# Mutating a minibinder against a DUF4443 domain-containing protein

Our target is a DUF4443 domain-containing protein, with this sequence: MKDEDLITVSRGGINLTTSGVNLLSYFRSLMKATPLPETSITVAYRNYAVLVKGAASKINRGVEQRDAALLAGAKGATTLWYNGESFLMPGMEGSLENSITCFLREHLNPEPRDVIIIGTADNHLSAEIGAKSAALKLVKSLFTRGKAS

We start from this 94-residue minibinder: QEFKISPRSIKYAILFLALEDLFLPPYDPGNKEEMQREILRVLMKFANGEISEEEAKEEIMKVLKKYNGNPDERAKKLVDALFKVIFNDDDEDD

Computed backbone of the complex, before any changes:
């Protein structure tokens, strides 16, 4: 970021580099989102779902996603991954209702190895912020592997 | 990674994307580009070590106030949460 890889400074001011524009465009293509109706698989009344493409290998029981959502002010998060036929939850805590699986397929159009993070809260904004914050951390992990400290 | 972007720069790109997506719905297309440039300047100063994380949050809140009116306490909580989730890495050990 300091040098020319993400941001450049020229006579016309500060701008994204071509690589920066392309990277941000790619990040936008990795995520889809939708509000989600009330469901039994979350702990609160307002739900927001974010799909992160190709992230299934980065999921370890959904704990990191739940913790990120909690840190961002949500009540929690439920993490699913898609195997091409059905949605799976870490720990096999229950089956999904058909209405929820139909909704997720219709609105997010998942492909194998995609992850869905459902942020949940008592209000819509907190659910959305929780879900998006957890999803962004997951996207970060796809590109900064081994950066835990 | 295919993009040849340094790992350090990835987290700043993600923060910029988050701020753009969560806070910066364009009400006026002309103001959007100006707001984005001001956010990039704050992020560049932060990445260069010219300002602290707390100073960066304060500067971002000033930009939001300038272009989006009077951001409320929820906007401050959002900015604080994004920095915690993306930069502090306290949650990665869990």

Every structure here, and every gain, loss or tie, is computed rather than measured.

## 1. L82H

Following L82H, in the binder's fourth helix, the complex shows improved predicted binding. The leucine only grazes target S133 and L136. Histidine settles against target K132 and S133 and forms a hydrogen bond to the serine, so a polar ring plausibly suits this patch better. Elsewhere, binder R74 trades a hydrogen bond to target N123 for a salt bridge with E128. This variant becomes the parent, the design we build on and compare against.

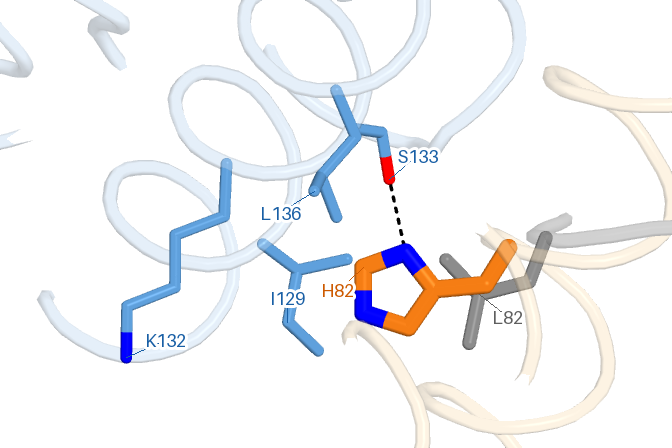
L82H beside target I129, K132, S133 and L136, with the old side chain gray, the new one orange and target residues blue. In every panel, a dashed line is a polar contact in that particular model; the text counts only contacts that most of the models share.

## 2. F3Y/A13E

Next, F3Y/A13E greatly weakens predicted binding. In the binder's opening loop, F3 rests on target L23 and Y26, whereas the tyrosine finds no stable partner. In helix 1, A13 sits against target L6 and L23, and the glutamate meets L6 and F27. Putting a charge among those hydrophobic side chains is probably costly, though we cannot separate the two mutations. We keep the parent.

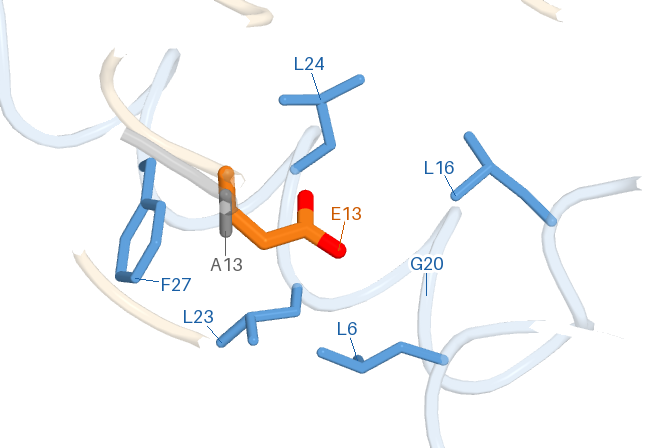
A13E with target L6, L16, G20, L23, L24 and F27.

## 3. I5K

It seems that I5K, placed in the parent, is unfavorable to predicted binding. This loop isoleucine nestles against target L6, S19 and L23, while lysine makes no lasting contact. Nearby, binder F3 also lets go of target Y26. The likely lesson is that the target's leucines need a hydrophobic partner here, and we leave the lysine behind.

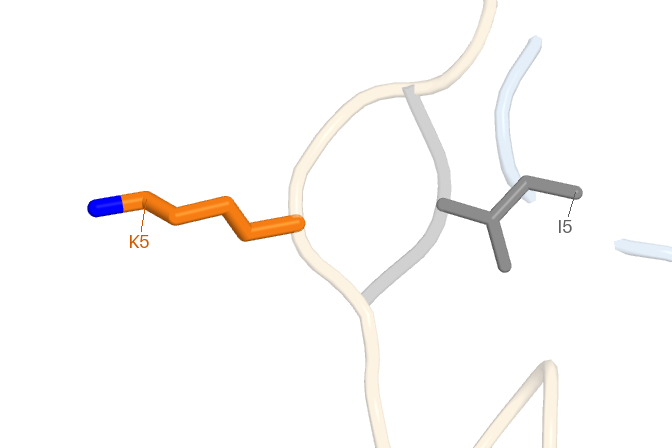
I5K, with the old binder overlaid on the new pose and no target residue near enough to draw.

## 4. V85K

For V85K, the prediction flags a possible affinity loss. In helix 4, the valine fits among target A68, L71, A72, S133 and K137. The lysine makes a backbone hydrogen bond to target K140, but it gives up that packing and brings its positive charge close to K137. The whole binder shifts as well. Lost packing and repulsion could both contribute, and the parent stands.

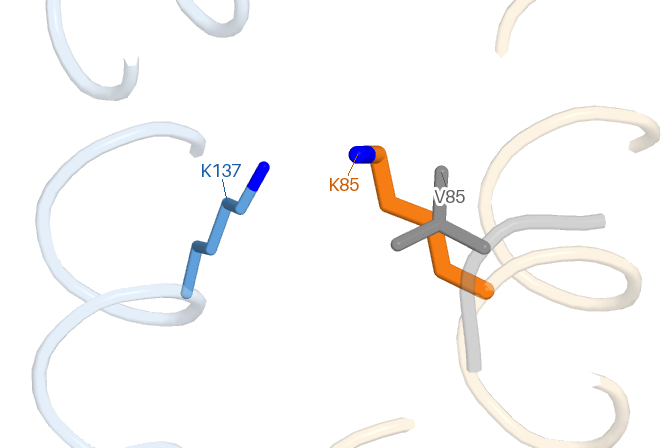
V85K and target K137, with the old binder overlaid on the new pose.

## 5. I5R

With I5R, the modelled complex seems more loosely bound. Arginine forms a hydrogen bond to target S19, but it abandons the isoleucine's contacts with L6 and L23. Even a new salt bridge between binder D90 and target K140 does not rescue the variant. Both charged replacements now point toward a hydrophobic requirement at this loop position, so I5 stays.

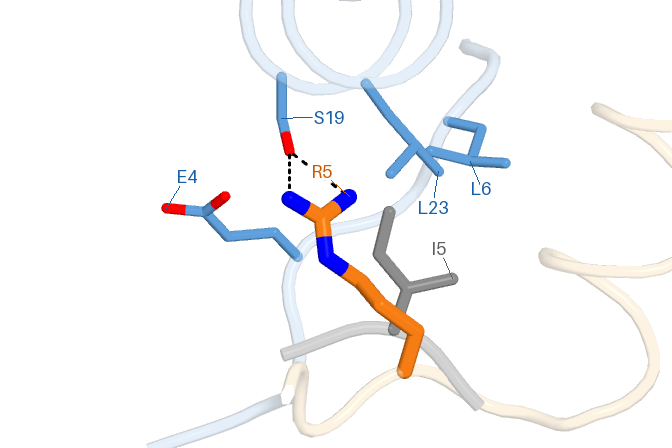
I5R with target E4, L6, S19 and L23.

## 6. F3Y/R74A

With F3Y/R74A in place, the binder is predicted to bind worse. This time the tyrosine holds on to target L23 and Y26. In helix 4, however, alanine loses the arginine's contact with target L125 and its salt bridge with E128. The binder moves, and its H82 no longer lies against target K132 and S133. We might suspect the missing arginine, but the pair does not isolate it. Neither mutation is kept.

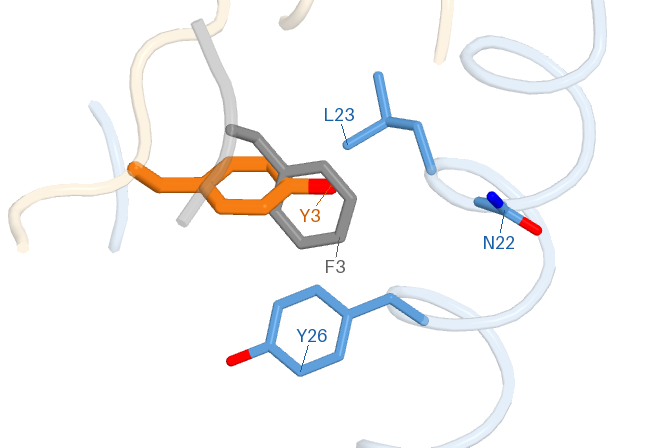
F3Y with target N22, L23 and Y26.

## 7. R74L/D89N

Following R74L/D89N, the complex shows severely impaired predicted binding. Leucine still reaches target L125 but cannot form a salt bridge with E128. In the binder's tail, D89 only brushes target K137 and K140, and asparagine has no consistent contact. Binder H82 again loses packing. Each mutation removes a charge complementary to the nearby target surface, which may explain the loss. The parent remains.

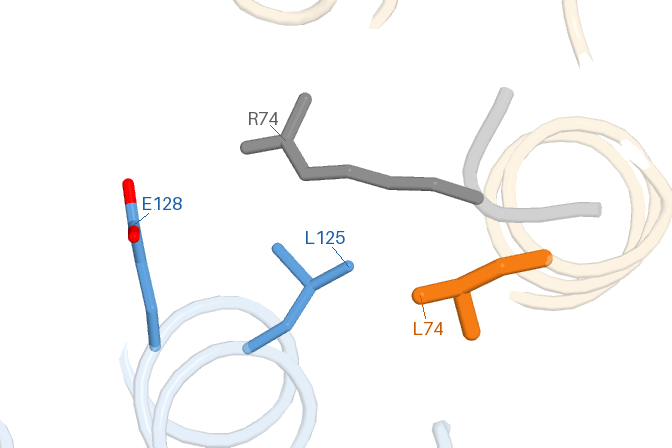
R74L with target L125 and E128.

## 8. Q1M

Q1M, at the very start of the binder, weakens predicted binding. Glutamine and methionine both lean on target Y26, so the contacts do not explain the difference. We keep the glutamine.

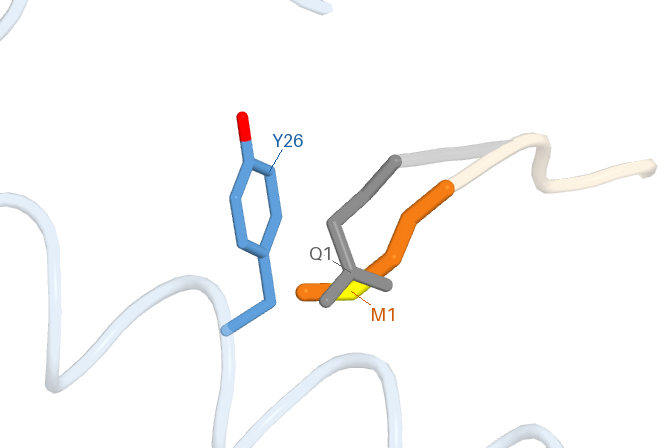
Q1M with target Y26.

## 9. Q1V/K84P

Q1V/K84P appears unfavorable to computed binding. Valine loses the first residue's contact with target Y26, while proline at binder position 84 still touches target L71, as the lysine does. Remember, though, that proline lacks the backbone amide hydrogen a helix relies on, so it may unsettle helix 4. Either mutation could be responsible, and both are dropped.

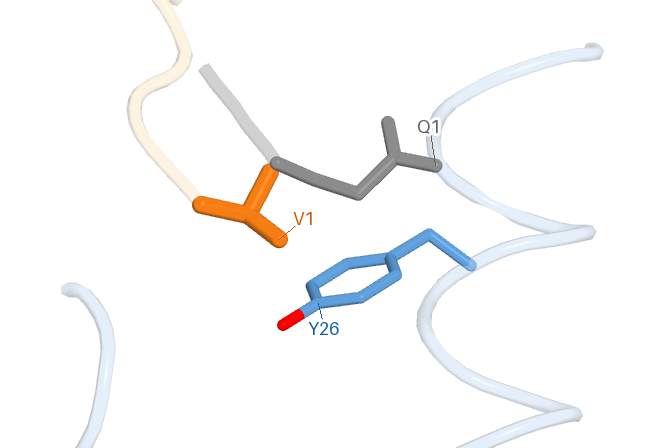
Q1V with target Y26.

## 10. A18F/H82W

For A18F/H82W, the prediction points to a possible drop in affinity. In helix 1, A18 only skims target L136, and phenylalanine makes fuller contact with K132 and L136. But tryptophan at binder position 82 loses the histidine's packing and its hydrogen bond to target S133. The salt bridge from binder D21 to target K132 goes too. Perhaps two large rings overcrowd this patch. We stay with the parent.

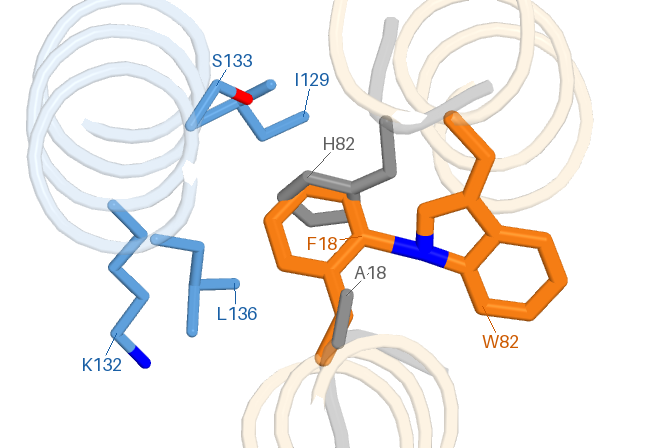
H82W and A18F with target I129, K132, S133 and L136.

## 11. A18G/P71V

With A18G/P71V, the modelled complex seems far more tightly bound. The mutated residues' own contacts do not tell us why: glycine hardly reaches target L136, just like alanine, and loop position 71 has no regular partner either way.

The changes appear elsewhere. Binder L17 now meets target M31, binder K77 meets target L125, and binder H82 meets target L136, while binder S9 leaves target L6. Removing a methyl group and freeing a loop from proline might let the helices settle differently, but we cannot credit either mutation alone. Both join L82H in the new parent.

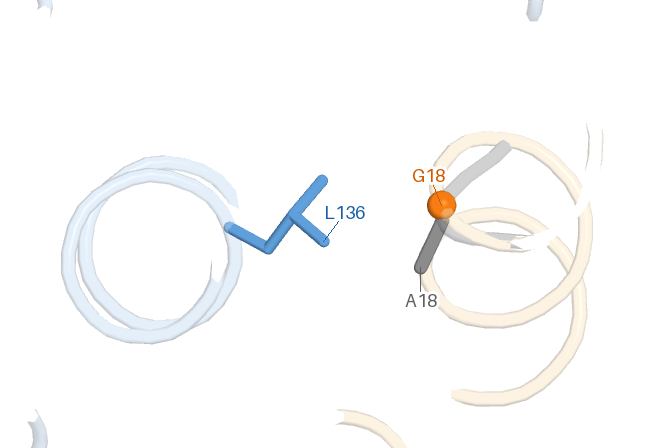
A18G with target L136.

## 12. V85T/E92R

With V85T/E92R in place, the binder is expected to bind about as well as the new parent. Threonine is branched like valine and retains target A68, L71 and S133, although contact with A72 and K137 lapses. That similar shape may be why it is tolerated where lysine is not. In the binder's tail, E92 scarcely meets target K140, and arginine finds no stable partner. We carry neither forward.

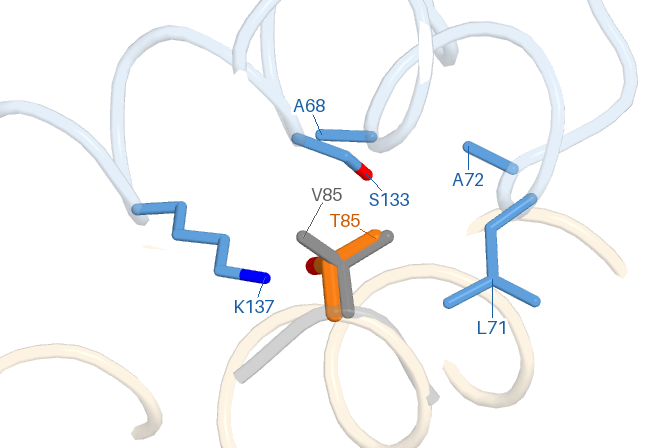
V85T with target A68, L71, A72, S133 and K137.

## 13. F16K/L78K

Following F16K/L78K, predicted binding is sharply impaired. In helix 1, lysine preserves the phenylalanine's contact with target L24. In helix 4, the other lysine actually engages target I129 more than the leucine does. But both put a charge against a hydrophobic side chain, probably at a cost in lost hydration. Binder R74 also loses its salt bridge with target E128. The parent is retained.

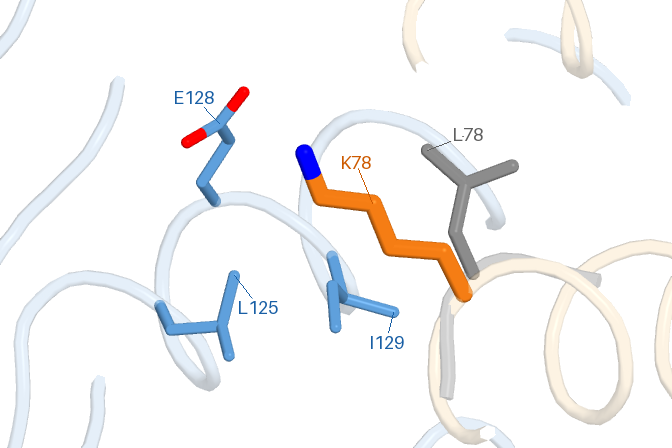
L78K with target L125, E128 and I129.

## 14. E20N/L40M

E20N/L40M greatly weakens computed binding. In helix 1, E20 forms a salt bridge with target R28, which the neutral asparagine merely grazes. In helix 2, L40 tucks against target I7, I14, N15 and L16, whereas methionine manages only a faint touch on L16. Leucine's branched shape may matter as much as its hydrophobicity. With both sites disrupted, we cannot divide the blame, and we keep neither mutation.

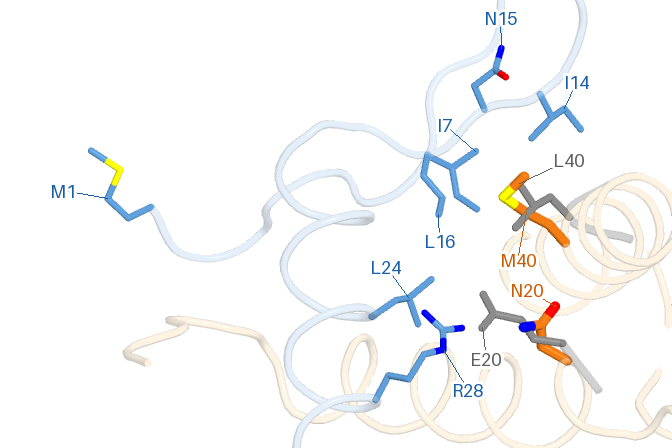
L40M and E20N with target M1, I7, I14, N15, L16, L24 and R28.

## 15. F16Y/E20D

It seems that F16Y/E20D is highly unfavorable to predicted binding. Both helix 1 mutations are conservative: tyrosine still rests on target L24, and aspartate still forms the salt bridge with R28. Elsewhere, binder L17 loses target M31 and binder H82 loses target L136, contacts that arrived with A18G/P71V. A shorter acid or an added hydroxyl might disturb how the helix sits, though the direct contacts do not account for so large a loss. The parent stands.

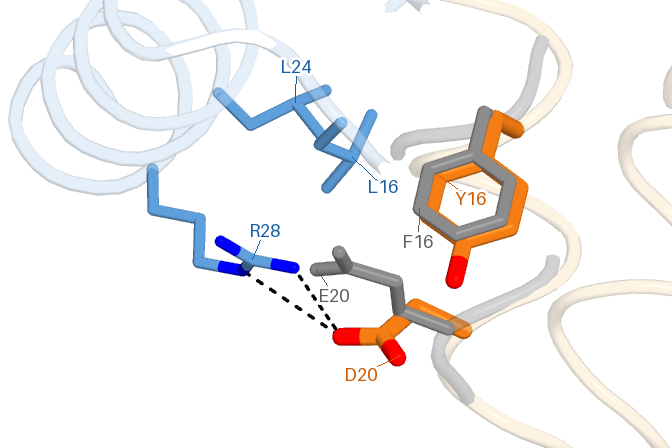
F16Y and E20D with target L16, L24 and R28.

## 16. F3Q

For F3Q, the prediction flags a possible large loss of affinity. The parent's phenylalanine lies across target N22, L23 and Y26. Glutamine leaves that surface and only brushes target D3, while binder I5 loses target S19. Because this mutation comes alone, we have good reason to infer that the ring helps anchor the opening loop. F3 stays.

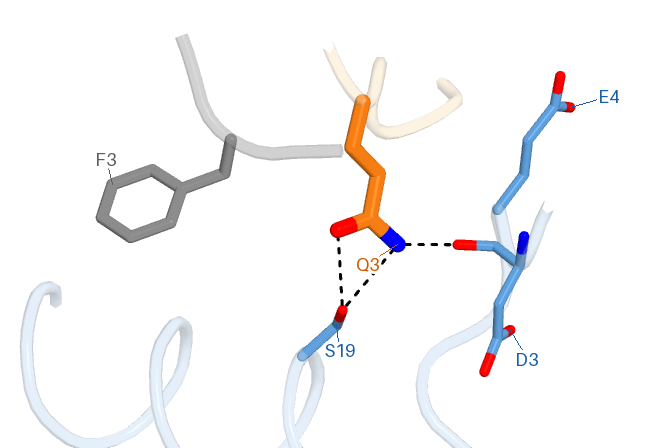
F3Q with target D3, E4 and S19, the old binder overlaid on the new pose.

## 17. K76R

With K76R, the modelled complex seems about as tightly bound as before. Neither side chain at this helix 4 position consistently reaches the target, and the charge is conserved, which probably explains the tie. Binder I10 loses contact with target T144 at no evident cost. The mutation is not adopted.

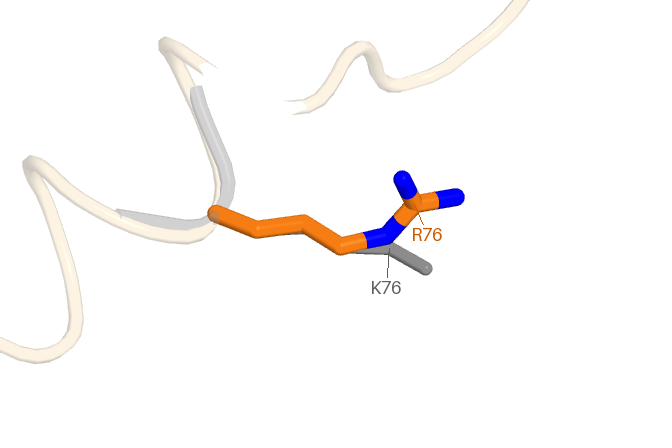
K76R, with no target residue near enough to draw.

## What this target wants from a binder

Our best design is A18G/P71V/L82H, from variant 11. It is predicted to bind far better than the starting design, and its interface is modelled with confidence.

Here is its sequence: QEFKISPRSIKYAILFLGLEDLFLPPYDPGNKEEMQREILRVLMKFANGEISEEEAKEEIMKVLKKYNGNVDERAKKLVDAHFKVIFNDDDEDD

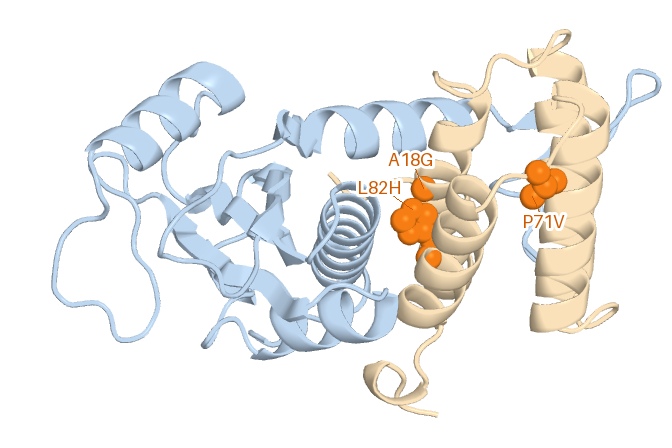
The whole final complex, with the target pale blue, the binder pale orange and the side chains that differ from the start as orange spheres.

So what do the predictions favor? First, they favor hydrophobic side chains that fit. On the binder, that means an aromatic ring at position 3 for target L23 and Y26, isoleucine at 5 for target L6 and L23, and a compact, branched residue at 85 for target A68 and L71. Paired mutations also suggest keeping binder F16 against target L24, and binder L40 against target I7, I14 and L16. Binder I10, I14 and L17 cover the surface around target F27, though no variant tests them.

Second, they favor matched polar partners. The clearest is binder H82, with its hydrogen bond to target S133. The salt bridges from binder E20 to target R28 and from binder R74 to target E128 look worth preserving, although that evidence comes from pairs. Binder G18 and V71 are favored together, apparently through an indirect effect on fit.

Finally, the predictions argue against positive charge at binder positions 5 and 85, and against replacing the ring at 3 with a polar side chain such as glutamine. More tentatively, they disfavor charges at 13, 16 and 78, bulky rings at 18 and 82 together, and proline within helix 4. Even conservative swaps need care, since F16Y/E20D keeps its direct contacts and is still predicted to bind far worse.